# Nanobody edits against an Acidobacteriota PH domain-containing protein

The binder covered a mostly helical surface of the target, a PH domain-containing protein from unclassified Acidobacteriota. This patch mixed charged and hydrophobic side chains and extended to the N-terminus. All structures and outcomes here were computed, and none came from a binding measurement.

Target sequence: MIQNDLELKCTQERIAWLESLVAQFRVSVPPENFPAMAEGYLAEIEKMHDEVMEYLKNPANQPLPAEAA

Starting nanobody: QVQLVESGGGLVQAGGSLRLSCAASERISHYYAMGWFRQAPGKEREFVAAIRILRSRTDYADSVKGRFTISRDNNKNTISLQMNSLKPEDTAVYYCAAAILSGSYDSESEYDHWGQGTQVTVSS

Structure prediction before any mutation:
């Protein structure tokens, strides 16, 4: 589970990097081999994206008062 | 293509220490895990230690717990293995490996990139 904004940022960066690999596979891997090769990557991306969405549903824990002065 | 380069191997007497390093040619935060495996002559390659990169979670083979420490340095794109209290049975070629996707951190089949290995020899 993502625990803070730093982990969120790193997770989002890893998602983007994995997506770039799949995009490369779409060009370089024979079409008959692509589904099996990409399956694990796409599953990983989906899992991490779900973790990102779950984290983003919760507001940041902010101390009071905000901008009182 | 990703490259992993090990360094720090050599000859050491029993009870001594060595520090192995592994430099990656790209950001290690891209990987789910990095780790160390070793292979002694006539034996299967075996898991030694792994670190899960995003959360810095470490795992060790029972045979090395308490003696070896895996660590990472994001600024240098490296992982290291500090090996203390070395024994002759630690003699092996040590390999650095990286796993792109989540999986069993102690299974070599889960690792996608491998270094060439560095020899560690522990004399009694």
């Amino acid at each position: 589970m993502i625990q803070n904004d730093l982990e969120l940022k790193c997770t989002q960066e890893r998602i983007a990097w994995l997506e770039s690999l799949v995009a490369q596979f779409r060009v370089s891997v024979p079409p008959e081999n692509f589904p099996a090769m990409a399956e694990g990557y796409l599953a990983e991306i989906e899992k991490m994206h779900d973790e990102v969405m779950e984290y983003l549903k919760n507001p940041a824990n902010q101390p009071l008062p905000a901008e009182a002065a | 293509q990703v490259q992993l380069v090990e360094s720090g191997g050599g000859l050491v007497q029993a009870g001594g220490s060595l520090r192995l390093s592994c430099a990656a040619s790209e950001r290690i935060s891209h990987y789910y895990a990095m780790g160390w495996f070793r292979q002694a002559p006539g034996k299967e390659r075996e898991f030694v230690a792994a670190i899960r990169i995003l959360r810095s979670r470490t795992d060790y083979a029972d045979s090395v717990k308490g003696r070896f420490t895996i660590s990472r340095d994001n600024n240098k794109n490296t992982i290291s293995l500090q090996m203390n209290s070395l024994k002759p049975e630690d003699t092996a070629v040590y390999y650095c490996a990286a796993a792109i996707l989540s999986g069993s951190y102690d299974s070599e089949s889960e690792y996608d990139h491998w270094g060439q290995g560095t020899q560690v020899t522990v004399s009694s």

Residues are numbered sequentially along each chain, without an antibody numbering scheme. Initially, the binder's CDR1 met target Glu13, Arg14 and Trp17, and CDR2 touched Met1, Cys10 and Arg14. CDR3 reached Arg14, Trp17, Leu18, Gly40, Tyr41 and Glu44.

Each round applied edits to the baseline, the best design up to that point. Edits always name binder residues.

## Round 1: Ser29Phe/Ile100Arg

Ser29Phe/Ile100Arg was predicted to impair binding severely. Ser29 in CDR1 had only grazed target Arg14, while Ile100 in CDR3 had hydrogen-bonded to it through the backbone and packed against Trp17. The variant could not be placed reliably, perhaps because a new positive charge near Arg14 was unfavorable.

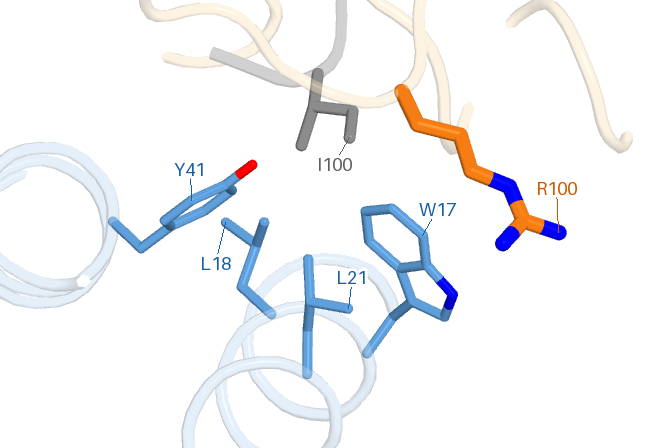
Ile100Arg near target Trp17, Leu18 and Tyr41, with the old side chain gray, the new one orange and target residues blue. These views use one predicted model apiece and draw its polar contacts as dashes; the text counts only contacts that most of the models share.

## Round 2: Arg27Tyr/Arg55Leu/Leu101His

Arg27Tyr/Arg55Leu/Leu101His was far inferior by the score. Arg27 in CDR1 had formed a salt bridge with target Glu13, and Arg55 in CDR2 had rested on Met1. Leu101 in CDR3 had nestled among Leu18, Gly40, Tyr41 and Glu44. No dependable binding mode emerged, and the three edits' effects could not be separated.

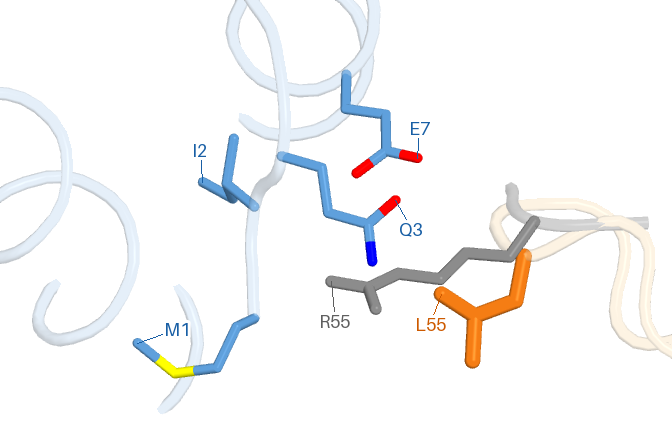
Arg55Leu, laid onto the earlier design's pose, near target Met1, Ile2 and Glu7.

## Round 3: Arg27Glu/Leu101Tyr/Ser102Asn

Predicted affinity was much lower with Arg27Glu/Leu101Tyr/Ser102Asn. Ser102 in CDR3 had held target Glu44 through backbone and side-chain hydrogen bonds, but the variant's position was uncertain. Glu27 may have repelled target Glu13, and the larger CDR3 residues may have fitted poorly.

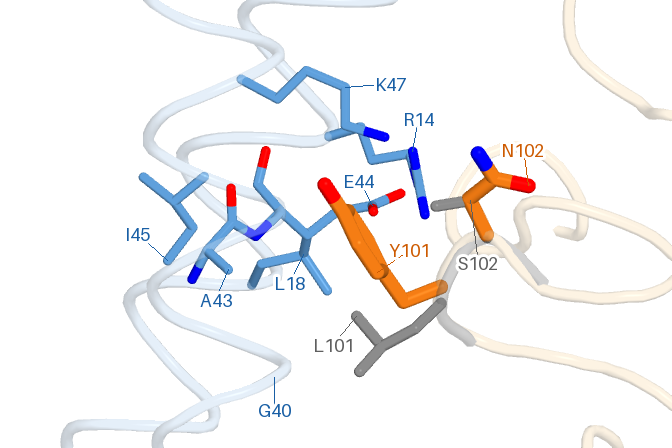
Leu101Tyr/Ser102Asn, laid onto the earlier design's pose, near target Leu18, Gly40 and Glu44.

## Round 4: Arg27Lys/Ser29Tyr

Arg27Lys/Ser29Tyr was predicted to improve binding and became the baseline. Lys27 preserved the salt bridge with target Glu13. Where serine had hardly reached the target, Tyr29 packed against Cys10 and Glu13 and hydrogen-bonded to the latter. Its ring and hydroxyl plausibly supplied the gain, although neither edit was tested alone.

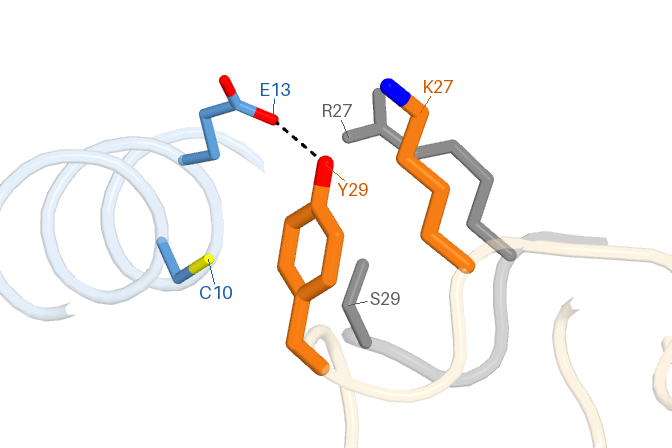
Arg27Lys/Ser29Tyr beside target Cys10 and Glu13.

## Round 5: Glu26Ala/His30Trp/Ile100Asp

Glu26Ala/His30Trp/Ile100Asp was predicted to weaken binding. In CDR1, Ala26 lost glutamate's contact with target Trp17. Trp30 kept histidine's Trp17 packing and backbone bond to Arg14, and also touched Glu13. Asp100 retained its own backbone bond but exchanged Trp17 for packing and a hydrogen bond with Tyr41, while binder Leu54 shifted from Cys10 to Glu7. Reduced cover on Trp17 may have outweighed the additions.

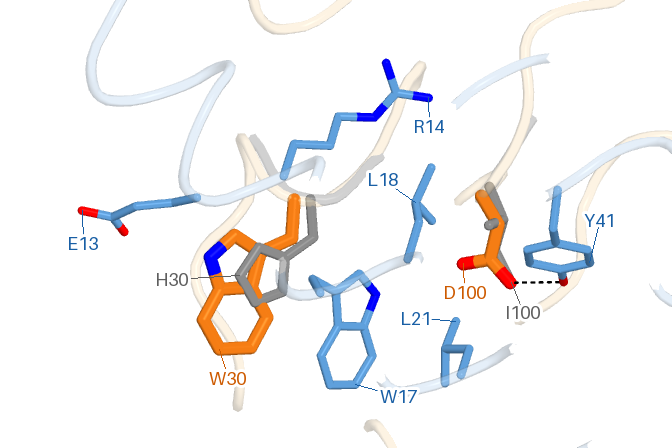
His30Trp/Ile100Asp near target Glu13, Arg14, Trp17 and Tyr41.

## Round 6: Glu26Pro/Ser102Gly

Glu26Pro/Ser102Gly was inferior by the score. Neither new residue held a lasting contact, so position 26 gave up target Trp17 and position 102 gave up Glu44. Glycine lacks serine's hydroxyl, and its flexibility may also have loosened the backbone bond.

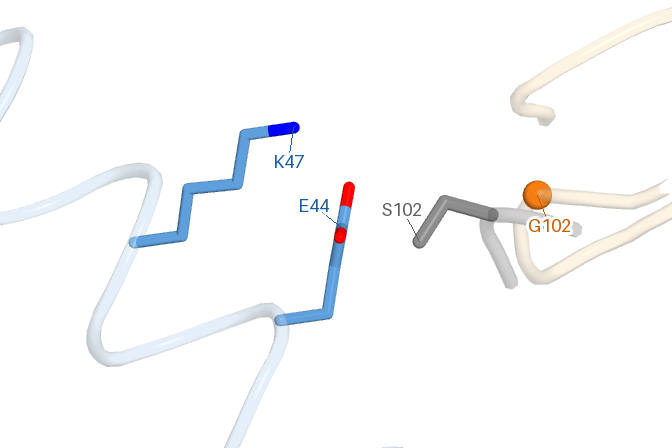
Ser102Gly beside target Glu44 and Lys47.

## Round 7: Tyr31Arg/Leu54Glu

Tyr31Arg/Leu54Glu was predicted to be strongly deleterious. Arg31 in CDR1 still lay against target Trp17. Glu54 in CDR2 traded leucine's packing on Cys10 and Thr11 for a salt bridge with Arg14, and binder Arg55 gained one with Glu7. However, binder Tyr29 lost its hold on Cys10 and Glu13, and the new charge pairs apparently did not compensate.

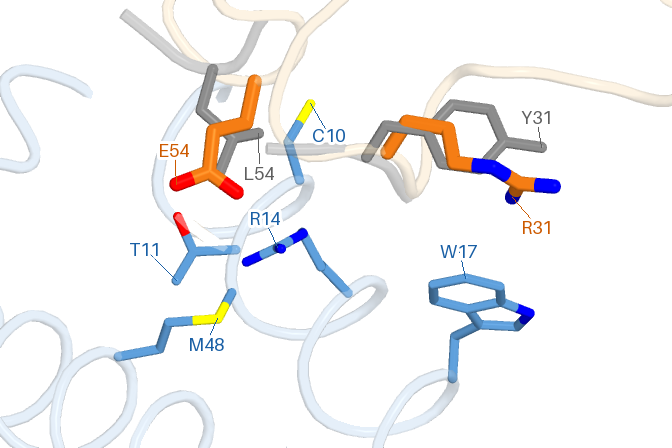
Tyr31Arg/Leu54Glu near target Cys10, Thr11, Arg14 and Trp17.

## Round 8: Arg55Tyr/Leu101Phe

With Arg55Tyr/Leu101Phe, predicted affinity was far lower. In the baseline, Arg55 had packed on target Met1, hydrogen-bonded to its backbone and paired with Glu51. The variant had no credible pose. Tyrosine removed the charge, and phenylalanine may have been too bulky for leucine's place between Leu18 and Tyr41.

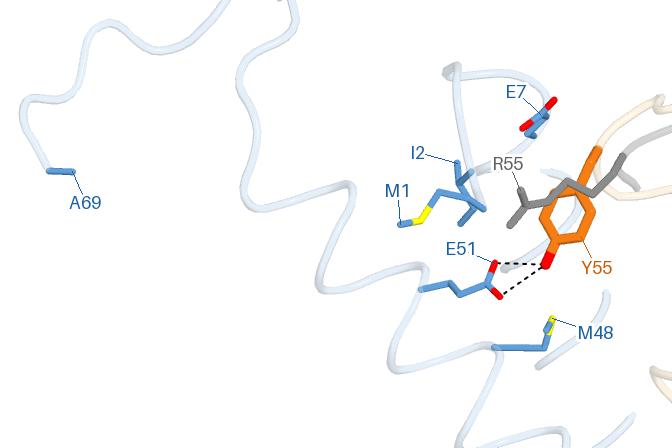
Arg55Tyr near target Met1, Glu7 and Glu51.

## Round 9: Tyr29Ser/Tyr32Arg/Ser102Met

Tyr29Ser/Tyr32Arg/Ser102Met was predicted to impair binding. Ser29 still touched target Cys10 and hydrogen-bonded to Glu13, but no longer packed against that glutamate. In CDR1, Tyr32 had merely brushed Arg14 and Glu44, whereas Arg32 brought a probably repulsive charge close to Lys47. Met102 lost both bonds to Glu44.

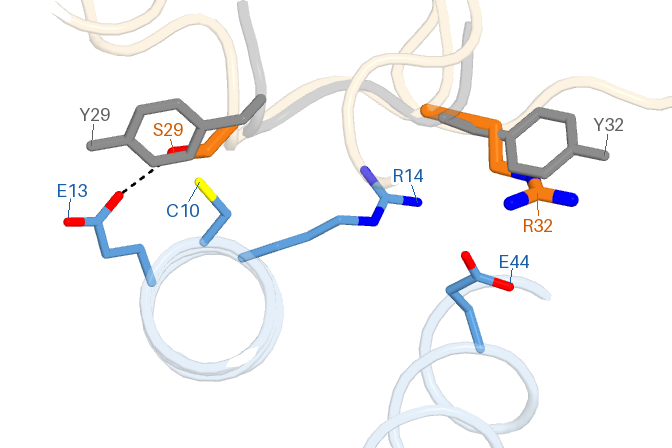
Tyr29Ser/Tyr32Arg near target Cys10, Glu13, Arg14 and Glu44.

## Round 10: Tyr31Phe/Leu101Gly

Tyr31Phe/Leu101Gly was predicted to weaken binding greatly, and the complex could not be modelled with confidence. Phenylalanine removed only a hydroxyl from the ring that had lain on target Trp17. Glycine removed the whole side chain that had met Leu18, Gly40, Tyr41 and Glu44, making it the likelier cause.

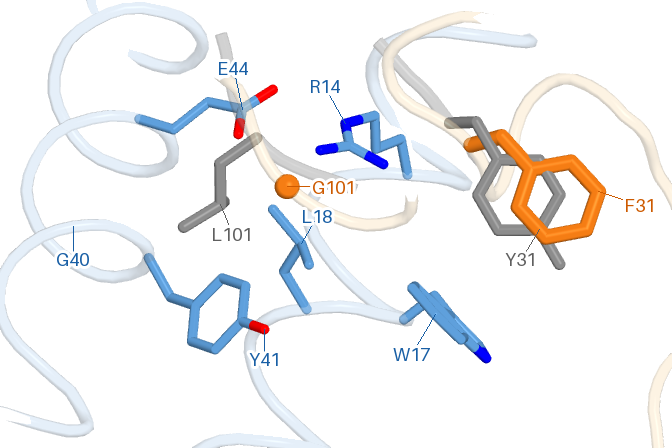
Tyr31Phe/Leu101Gly near target Trp17, Leu18, Tyr41 and Glu44.

## Round 11: Ile100Phe/Ser102Tyr

Ile100Phe/Ser102Tyr was markedly inferior by the score. Phe100 kept the backbone bond to target Arg14 but no longer packed on Trp17, and Tyr102 let go of Glu44. Tyrosine has a hydroxyl, but probably carried it too far from the backbone to replace serine's.

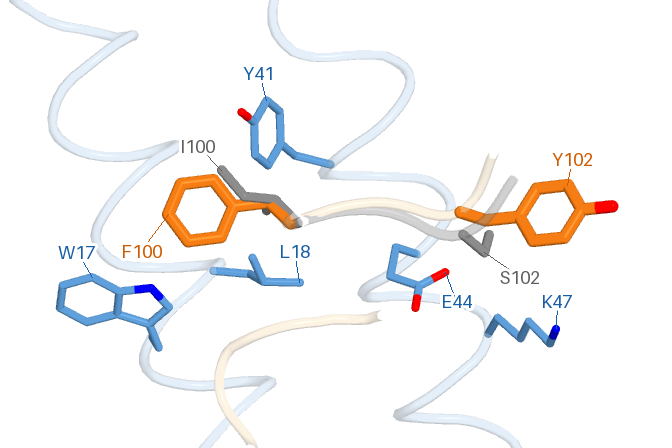
Ile100Phe/Ser102Tyr near target Trp17, Tyr41 and Glu44.

## Round 12: His30Tyr/Tyr31Phe

His30Tyr/Tyr31Phe was predicted to be beneficial and was carried forward. Tyr30 retained the backbone bond to target Arg14 and the packing on Trp17, and its longer side chain also reached Glu13. Phe31 stayed against Trp17, suggesting that the hydroxyl was dispensable and that Leu101Gly had been the problem in round 10.

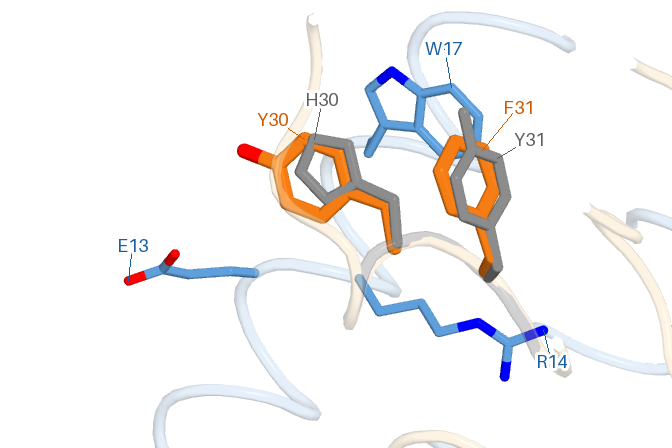
His30Tyr/Tyr31Phe beside target Glu13, Arg14 and Trp17.

## Round 13: Tyr30Trp/Tyr32Arg/Leu101Ile

Tyr30Trp/Tyr32Arg/Leu101Ile was predicted to impair binding heavily. Trp30 held target Arg14 and Trp17 but lost Glu13, and Arg32 again sat near the like-charged Lys47. Ile101 kept Gly40, Tyr41 and Glu44 but missed Leu18, hinting that side-chain branching mattered there as well as hydrophobicity.

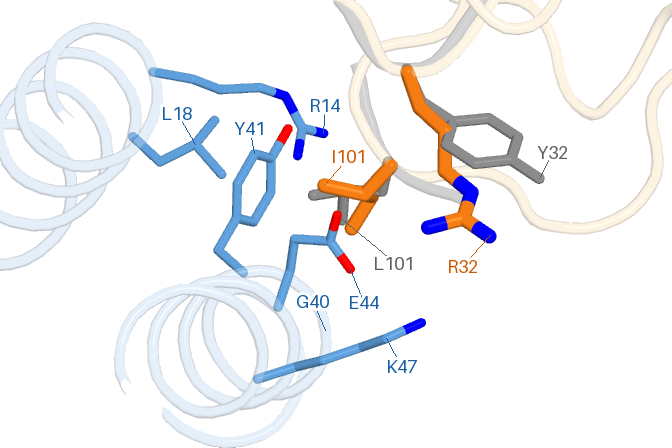
Tyr32Arg/Leu101Ile near target Leu18, Tyr41, Glu44 and Lys47.

## Round 14: Tyr29Ala/Tyr30His/Ile100Val

Predicted affinity was much lower for Tyr29Ala/Tyr30His/Ile100Val. Ala29 only skimmed target Cys10, Glu13 and Arg14, and His30 no longer reached Glu13. Val100 kept its backbone bond to Arg14 but lost Trp17 and Tyr41, while binder Phe31 also left Trp17. Three smaller side chains probably left the interface underfilled.

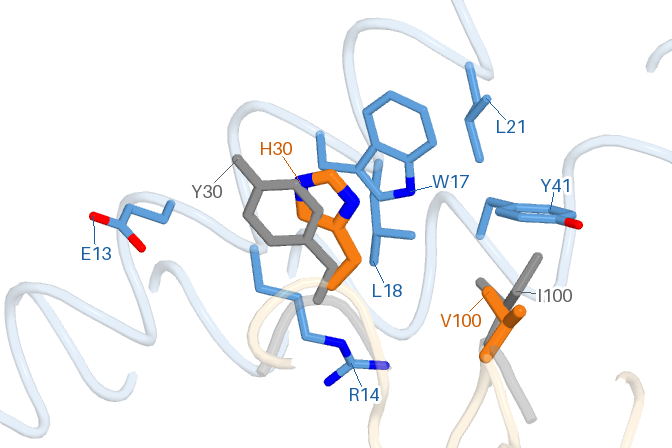
Tyr30His/Ile100Val near target Glu13, Arg14, Trp17 and Tyr41.

## Round 15: Lys27Arg/Arg55Lys/Ala99Gln

Lys27Arg/Arg55Lys/Ala99Gln was superior by the score and replaced the baseline. Position 27, by now without a stable target contact, gained none, and neither did position 99 in CDR3. Arg55 had simply packed on target Met1 in the preceding model, whereas Lys55 hydrogen-bonded to its backbone and formed a salt bridge and packing with Glu7. This may explain the gain despite binder Ile100 losing Tyr41, though the edit was not isolated.

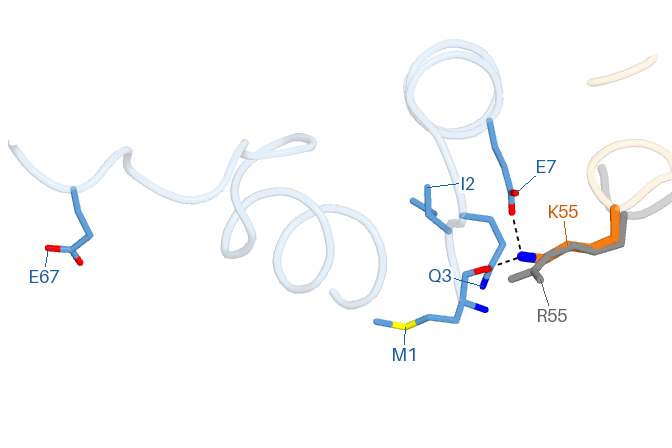
Arg55Lys near target Met1, Ile2 and Glu7.

## Round 16: Tyr29Ile/Leu54Tyr

Tyr29Ile/Leu54Tyr was predicted to be highly deleterious. Ile29 packed on target Glu13 but lost the hydrogen bond and Cys10, and Tyr54 made only glancing contacts where leucine had packed on Cys10. Binder Arg27 regained its Glu13 salt bridge, but Tyr30, Phe31 and Lys55 lost packing on Glu13, Trp17 and Glu7, respectively, suggesting a wider loosening.

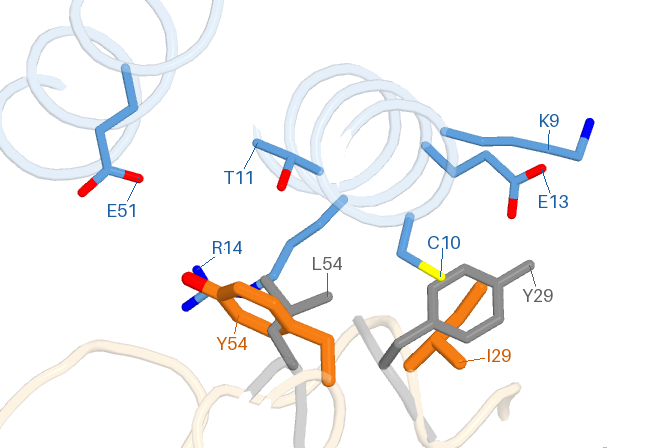
Tyr29Ile/Leu54Tyr near target Cys10, Thr11, Glu13 and Arg14.

## The final design

The best design came from round 15. It was far superior to the start by the score, with a confidently modelled interface. It carried Ser29Tyr/His30Tyr/Tyr31Phe/Arg55Lys/Ala99Gln, with position 27 restored to arginine.

Final nanobody: QVQLVESGGGLVQAGGSLRLSCAASERIYYFYAMGWFRQAPGKEREFVAAIRILKSRTDYADSVKGRFTISRDNNKNTISLQMNSLKPEDTAVYYCAAQILSGSYDSESEYDHWGQGTQVTVSS

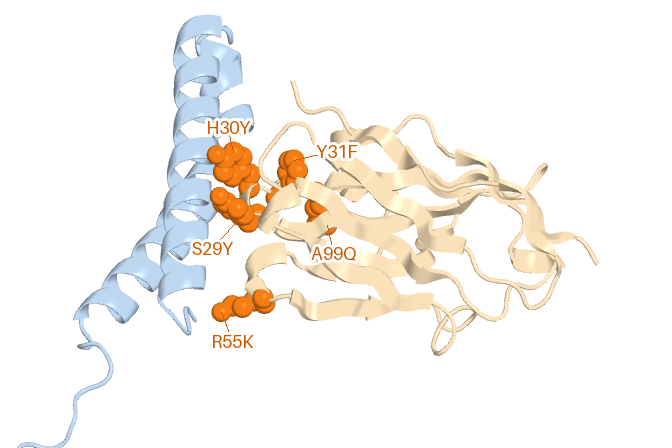
The final complex, with the target pale blue, the binder pale orange and side chains that differ from the start as orange spheres.

## What this target wants from a binder

The predictions favored an aromatic CDR1: Tyr29 on target Cys10 and Glu13, Tyr30 on Glu13 and Trp17, and Phe31 on Trp17. In CDR2, they favored a hydrophobic Leu54 against Cys10 and a positive Lys55 reaching Glu7 and the Met1 backbone.

In CDR3, they favored branched aliphatic residues followed by a small hydroxyl. Ile100 covered target Trp17, Leu101 fitted among Leu18, Gly40, Tyr41 and Glu44, and Ser102 hydrogen-bonded to Glu44. The backbones of binder positions 30 and 100 both held target Arg14.

Every variant that altered binder positions 100 to 102 was inferior by the score, though always alongside another edit. With the same caveat, the predictions argued against arginine at 32 near target Lys47, glutamate or tyrosine at 54, and giving up the tyrosine rings at 29 and 30. An added salt bridge was not enough when surrounding packing was lost.